Target, bacterial dihydropteroate synthase: MITIEQIESPKIMGIINLTPDSFYEKSRCTTDEQFCRRYEQMLADGVDIIDIGACSTRPGSKPVSKEEEWELLKPALKRVLRDYPASEISIDTFRSSIVELAYDFVGDFIVNDISAGEDDPGMLPMVAKLELPYIAMHKRGTPETMQTLCQYDNVTEDVRSYFLDFVKRANDLGINQLILDPGFGFAKTIEQNYELFCGLERMKIETGKTRKYYPVLVGISRKSMIYRYLGSTPDEVLHASSALHLQALLKGADILRVHDVKEAAEVLKLYEIITKFDV

Starting minibinder, 73 residues: MSIEQMSLDEIYEYMMKYINKYKEYKESGKSDEDPKDLRNKIDAMLDYIGYFGKDDGLLDLQNDLVKRFNAVL

The two are predicted to dock like this:
Amino acid sequence: MITIEQIESPKIMGIINLTPDSFYEKSRCTTDEQFCRRYEQMLADGVDIIDIGACSTRPGSKPVSKEEEWELLKPALKRVLRDYPASEISIDTFRSSIVELAYDFVGDFIVNDISAGEDDPGMLPMVAKLELPYIAMHKRGTPETMQTLCQYDNVTEDVRSYFLDFVKRANDLGINQLILDPGFGFAKTIEQNYELFCGLERMKIETGKTRKYYPVLVGISRKSMIYRYLGSTPDEVLHASSALHLQALLKGADILRVHDVKEAAEVLKLYEIITKFDV
Amino acid sequence: MSIEQMSLDEIYEYMMKYINKYKEYKESGKSDEDPKDLRNKIDAMLDYIGYFGKDDGLLDLQNDLVKRFNAVL
Repeated sequence: MITIEQIESPKIMGIINLTPDSFYEKSRCTTDEQFCRRYEQMLADGVDIIDIGACSTRPGSKPVSKEEEWELLKPALKRVLRDYPASEISIDTFRSSIVELAYDFVGDFIVNDISAGEDDPGMLPMVAKLELPYIAMHKRGTPETMQTLCQYDNVTEDVRSYFLDFVKRANDLGINQLILDPGFGFAKTIEQNYELFCGLERMKIETGKTRKYYPVLVGISRKSMIYRYLGSTPDEVLHASSALHLQALLKGADILRVHDVKEAAEVLKLYEIITKFDV
Repeated sequence: MSIEQMSLDEIYEYMMKYINKYKEYKESGKSDEDPKDLRNKIDAMLDYIGYFGKDDGLLDLQNDLVKRFNAVL
């Protein structure tokens, strides 16, 4: 089990998204075979935490039910228990019922909830009950509406104020294992993303516990703040993403959520050696 | 319906509506919304598609849509 006290040095979080079907896949490898290939590649590349989420790819289907989400997650979690018992996972879900089912099945994991409990009023009580580490992300609105909600006086201070309020509410519920995600690309313009990035140290919020600050998670890999600014594409900005990852680490990022684990792990190794001698 | 609940074809059709709307603006000079806001919305939705991670289909779709959008910028 990972706790925020065990995040003593920066960590790499890789991403696996579970899909039952895909029109864009030429190979008809089994879902289980694809999962294991991706998982093992990330482990070989030096990942610390693997973030697992499920989505529907069925044409014209209704929103994925909690039962459908669980049917996608359960086989993957079973494989993690059997073949990768020492690895750390987070589960990307907004549903407290999925957190409960997953906890009963695999025990402890990190809950990654981009809605910060706003989409399920049972989420924060469930996290408190199960004493799980919880990632809260700052966002506004939905993917379709969020870019109409980019009105800030000062984006860095407004996101900090959001987290100060969130932390107080979560602590009142007995939730102390918090990880703070500023939500780069969620309800922010490109300029606001860079303002927030430059102000990343303002996301350090005191725990009042042994660990001085709640861990900060940064997800900027392959995003439009990079490729749109450079006039490029997500596939072409690996080197630029790596440069910003080093800057994020120097600004106090504790977790990097990345698509390219090997390159991020290399950046982290360089960060560790260059900061070893910065006394 | 949330993007994470759409099929890849549904995501393609959904995003191409917005990209084609921007293309019409570039060709006509007319838009019923601020073109900067439309561009920012398209990029944010493309970032959201990428948020779901390293699904070969989703990342390939994201790259294809970004290339199509770049072609009209």

The site consists largely of target loops surrounding strand residues D92, N112, I114 and R257. Binder helix 2 reaches these strands with Y48 and Y51, helix 3 lies along target Y227 and S232–D235, and the N-terminus meets target S56–V64. Every binding outcome is a prediction drawn from a modeled structure, and neither is measured. Each mutant is compared with the parent sequence, the best design so far. Residues are the binder's unless assigned to the target.

## Mutant 1

The mutations are A44→G, F52→S, N63→F and V66→Y. A44 touches target Q147, F52 touches target N17, N63 hydrogen-bonds to target D235, and V66 rests on target Y227, T233 and P234. With these mutations, predicted binding weakens sharply. The binder cannot be placed reliably, so the cause remains unclear.

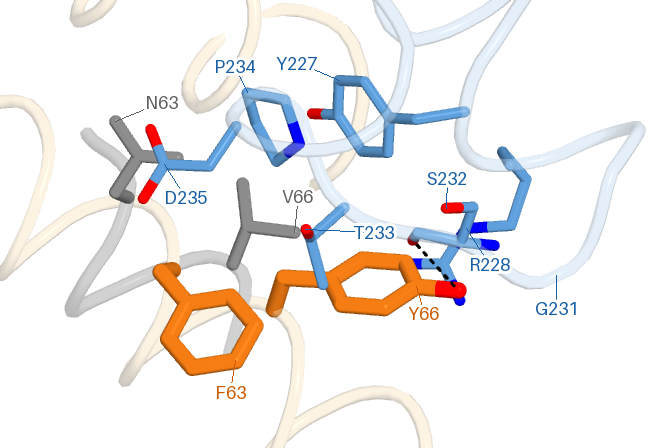
V66→Y and N63→F, with old side chains gray, new ones orange, and target residues including Y227, P234 and D235 blue. Here and below, any dashes link polar atoms that lie close in one sampled model; the description keeps to bonds found in a majority of the models.

## Mutant 2

Y48→I, F52→N, L58→Q and V66→W come together. Y48 lies against target I114, P143 and F186, F52 and more faintly L58 meet target N17, and V66 contacts target P234. The set is a heavy loser for predicted binding. No dependable pose emerges, though removing two aromatic rings from the interface may contribute.

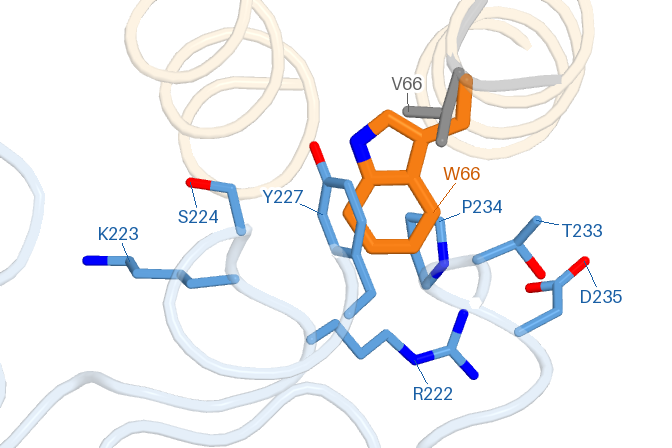
V66→W, laid onto the parent's pose, near target Y227, T233 and P234.

## Mutant 3

This mutant combines S7→T, G53→Y, L59→S and V66→F. S7 grazes target T57–P59, G53 grazes target I15 and H259, L59 rests on target H259, and V66 on target Y227. Applied to the parent sequence, the set disfavors modeled binding. Its placement is uncertain. An aromatic ring at position 66 again accompanies a loss, suggesting limited room without proving it.

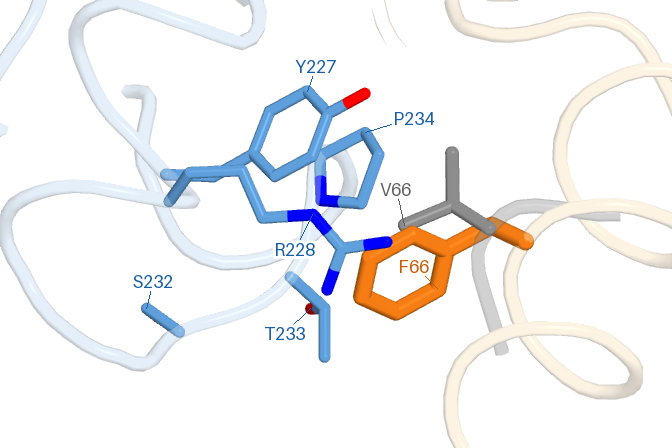
V66→F beside target Y227, T233 and P234.

## Mutant 4

L8→V and K67→E replace residues that contact target S22 and T233, respectively. Predicted affinity is similar to that of the parent sequence, which is retained. V8 only brushes target T57 and E67 target T233, while M6 gains a backbone hydrogen bond to target S56. The original contacts appear dispensable, or are compensated.

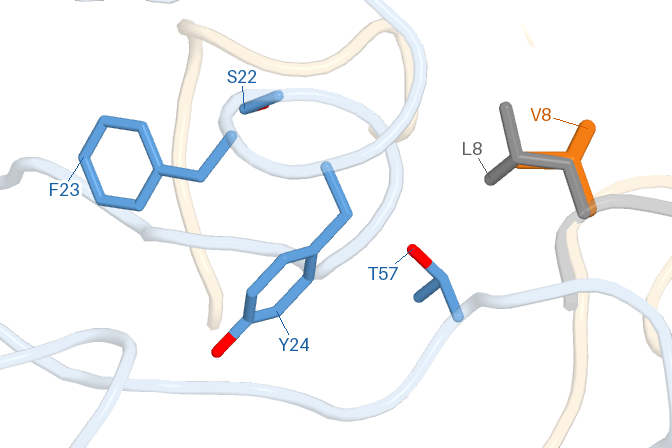
L8→V near target S22, F23 and T57.

## Mutant 5

The mutations are L8→E, E10→L, G53→Y and N63→R. L8 contacts target S22 and N63 bonds to target D235, while E10 skims target G60 and G53 target H259. The change hurts predicted binding. No trustworthy pose explains why, although tyrosine may fit poorly in a turn that held glycine.

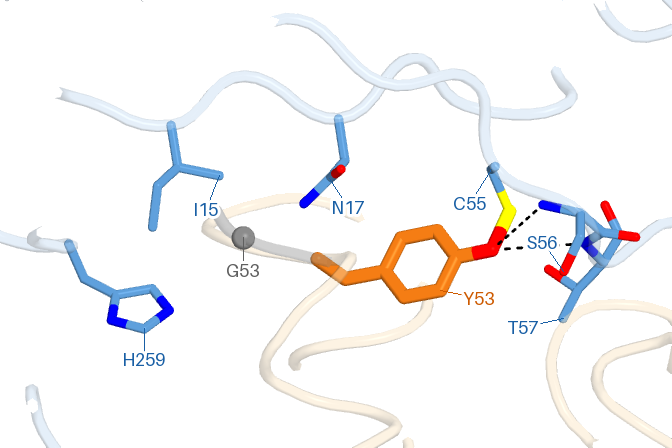
G53→Y near target I15, N17 and H259.

## Mutant 6

E4→R is paired with K54→G. E4 shares a backbone hydrogen bond with target S56, and K54 bonds to the backbone of target H259. Incorporating both is expected to boost affinity greatly, and this mutant becomes the parent sequence.

R4 forms a salt bridge with target D92 and bonds to its backbone. G54 makes little contact, but the G53 and D55 backbones now bond to target H259 and R38, respectively. A cation plausibly suits the target's aspartate while glycine lets the loop resettle, but neither mutation is tested alone.

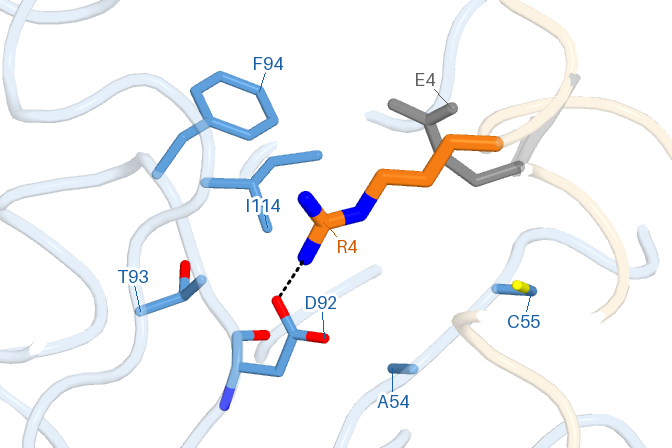
E4→R near target A54, D92 and F94.

## Mutant 7

R4→V and D43→Q replace the salt-bridge partners of target D92 and R228. With this pair, modeled binding weakens. V4 no longer reaches target D92, whereas Q43 holds target R228 through a hydrogen bond. Losing one or both charge pairs is the likely cost.

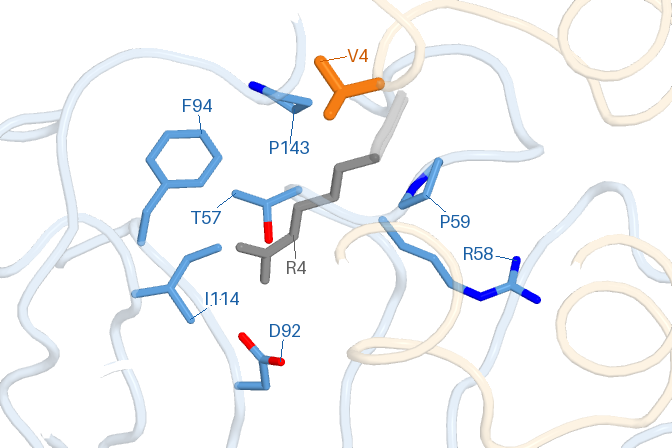
R4→V with target T57, D92 and P143.

## Mutant 8

L58→V and V66→Q alter helix 3, where L58 lightly touches target N17 and C55, and V66 sits on target Y227, T233 and P234. The pair rates as a substantial loss for predicted binding. The pose is unresolved, but a longer, polar glutamine may be ill suited to the target's tyrosine and proline rings.

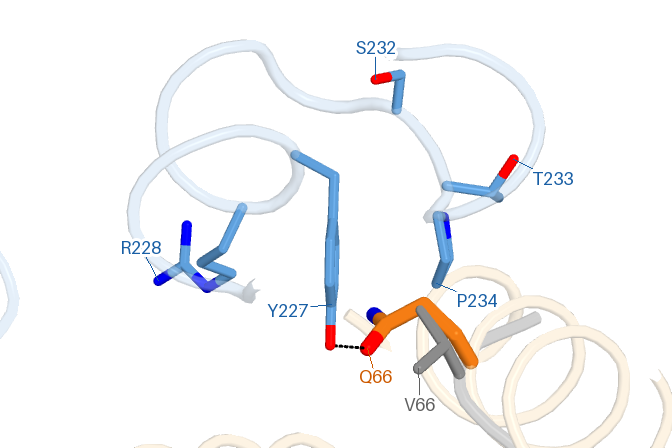
V66→Q beside target Y227 and P234.

## Mutant 9

The mutations are E10→F and N70→L. E10 hydrogen-bonds to the backbone of target G60, and N70 to target R228 and the target S232 backbone. Applied to the parent sequence, they disfavor predicted binding. F10 leans on target S61, L70 makes only glancing contact, and N63 loses a bond to target D235. Nonpolar contact apparently fails to repay the lost hydrogen bonds.

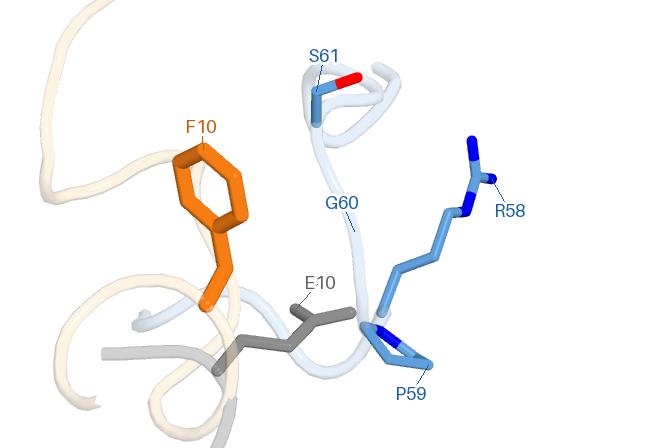
E10→F beside the target R58–S61 loop.

## Mutant 10

M6→H accompanies D47→E. M6 scarcely reaches target S56, while D47 contacts target K223 and hydrogen-bonds to target S224. Computed affinity is similar, and the parent sequence stands. E47 preserves those bonds, and H6 bonds to target E68 and the target K62 backbone. However, the binder shifts and R4 loses its salt bridge, so gains and losses may cancel.

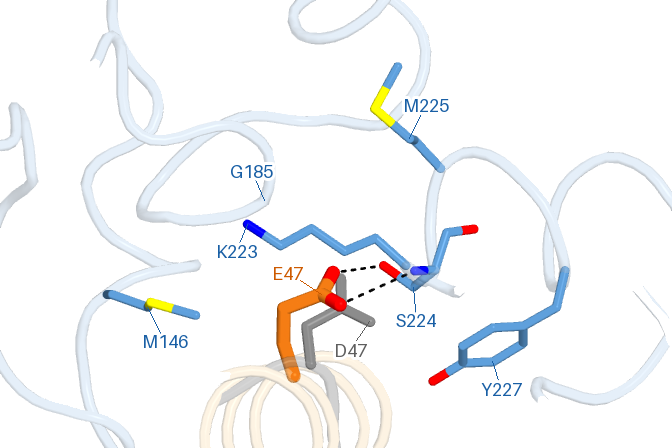
D47→E near target G185, K223 and S224.

## Mutant 11

This mutant carries F52→L and N70→K. F52 lies against target C55 and D92 with its backbone bonded to target N17, and N70 bonds to target R228 and S232. The change is neutral for predicted binding and is not kept. L52 retains the backbone bond and the contact with target C55, so the ring seems optional. K70 bonds to the backbone of target G231, suggesting that another polar residue can serve there.

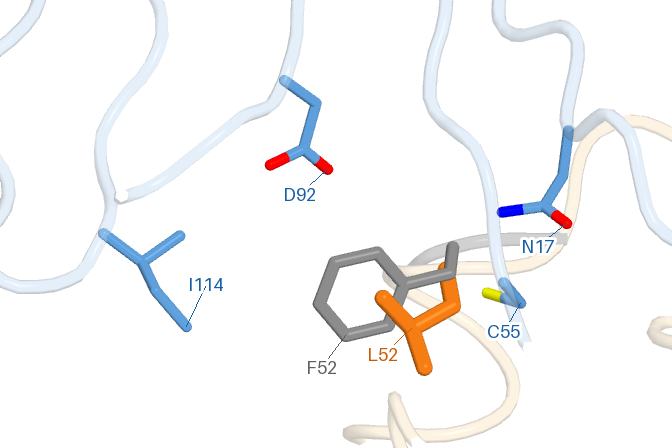
F52→L near target N17, C55 and D92.

## Mutant 12

R4→E and D47→G replace the residues bonded to target D92 and S224. Incorporating them is expected to reduce affinity severely. Both sets of bonds vanish, leaving marginal contacts. Glutamate is probably repelled by target D92, and glycine has no side chain to offer target S224.

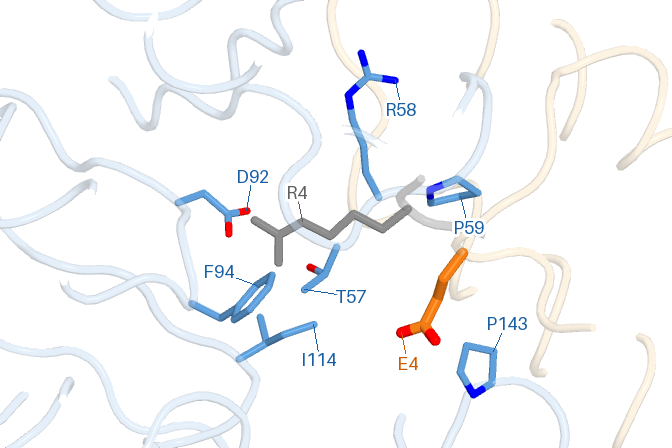
R4→E with target T57, D92 and P143.

## Mutant 13

R39→E and A44→N lie in helix 2. R39 has no consistent partner, and A44 touches target Q147. With these mutations, predicted binding improves, and both enter the parent sequence. N44 rests on target M146, K41 picks up target Q147, and E39 just reaches target R228. The charge reversal may relieve repulsion from that arginine, although the new packing could matter as much.

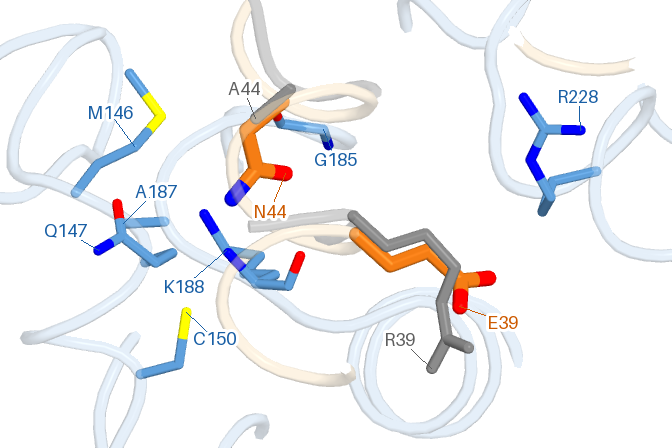
A44→N and R39→E with target M146, Q147 and R228.

## Mutant 14

The mutations are K41→F, G50→A, D55→G and V66→A. K41 touches target Q147, the G50 and D55 backbones bond to target H259 and R38, and V66 contacts target Y227, T233 and P234. The set is a winner for modeled binding and becomes the parent sequence.

F41 spans target E144 and Q147, A50 keeps its backbone bond, and A66 still meets target Y227 and P234. G55 gives up its bond, but G54 and L58 engage target N17, and E39 forms a salt bridge with target R228. Alanine may steady helix 2 while glycine frees the following loop, though individual contributions are unresolved.

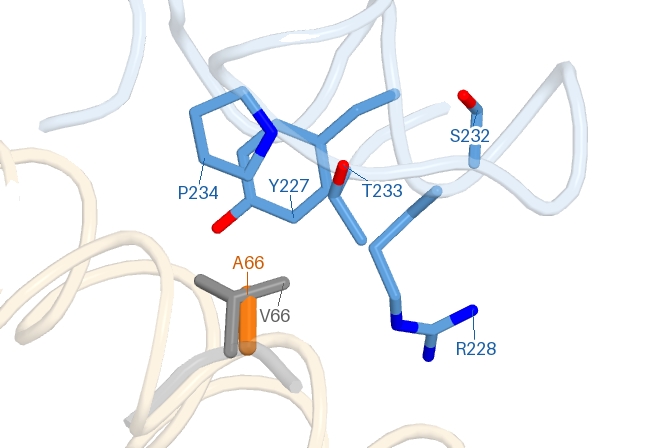
V66→A beside target Y227, T233 and P234.

## Mutant 15

I3→H, Y51→E, D56→L and Q62→K come together. Y51 hydrogen-bonds to target N112 and nestles among target I114, F186 and R257. I3 grazes target E144, the D56 backbone bonds to target D21, and Q62 bonds to the target R222 backbone. Applied to the parent sequence, the set strongly disfavors predicted binding.

E51 forms salt bridges with target K223 and R257 but loses target N112 and I114. The binder also moves, breaking the bonds from R4 to target D92. The new charge pairs seem unable to replace the tyrosine's fit, though the other mutations may share responsibility.

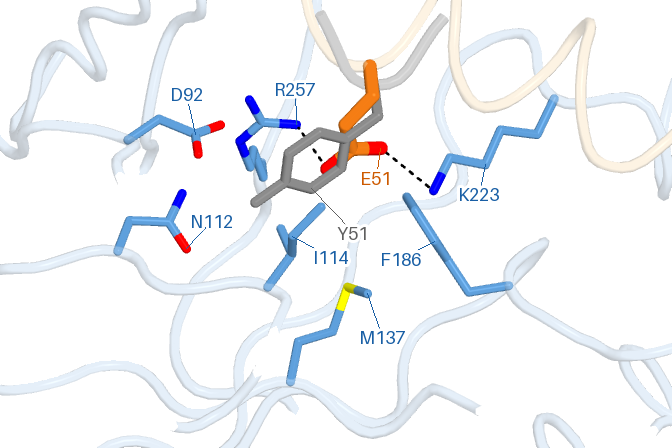
Y51→E among target N112, F186, K223 and R257.

## Mutant 16

F41→K, A50→G, G54→K and A66→V restore starting residues. F41 contacts target E144 and Q147, the A50 and G54 backbones bond to target H259 and N17, and A66 touches target Y227 and P234. Predicted affinity is lower than that of the parent sequence. K54 rests on target I15 without the backbone bond, L58 leaves target N17, and E39 loses its salt bridge. These losses apparently outweigh new bonds elsewhere, consistent with a preference for glycine at position 54.

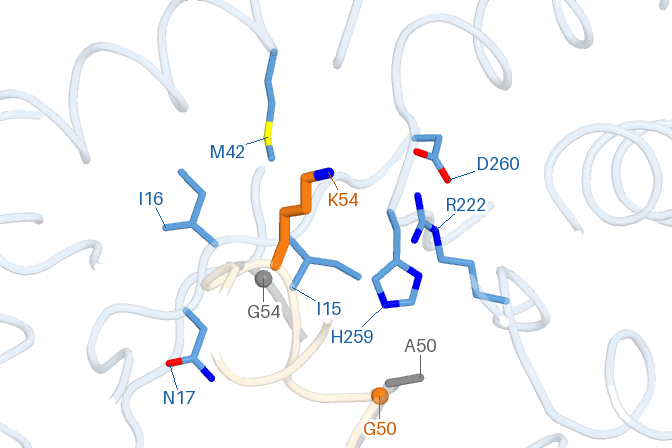
G54→K and A50→G near target I15, N17 and H259.

## Final design and target preferences

The best design is mutant 14, which carries E4→R, R39→E, K41→F, A44→N, G50→A, K54→G, D55→G and V66→A. Its interface is confidently modeled, and its predicted binding is far better than that of the start.

Final sequence: MSIRQMSLDEIYEYMMKYINKYKEYKESGKSDEDPKDLENFIDNMLDYIAYFGGGDGLLDLQNDLAKRFNAVL

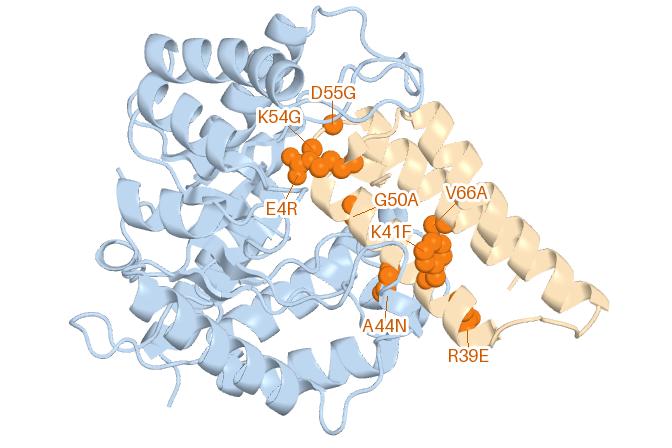
The final complex, with the target pale blue, the binder pale orange and side chains that differ from the start as orange spheres.

The predictions favor a binder with Y48 and Y51 against target I114 and F186, arginine at position 4 facing target D92, and aspartate or glutamate at 47 bonding to target S224. They also favor acidic residues at 39 and 43 near target R228, hydrogen-bonding side chains at 10, 63 and 70, and a glycine-rich loop at 53–55 beside target N17. F41 and N44 cover target E144, M146 and Q147. Position 52 accepts phenylalanine or leucine, and position 66 suits a small nonpolar residue.

The predictions disfavor aromatic residues or glutamine at 66, tyrosine at 53, valine or glutamate at 4, glycine at 47, and replacement of either central tyrosine. Because every mutant combines mutations, each of these preferences is an inference.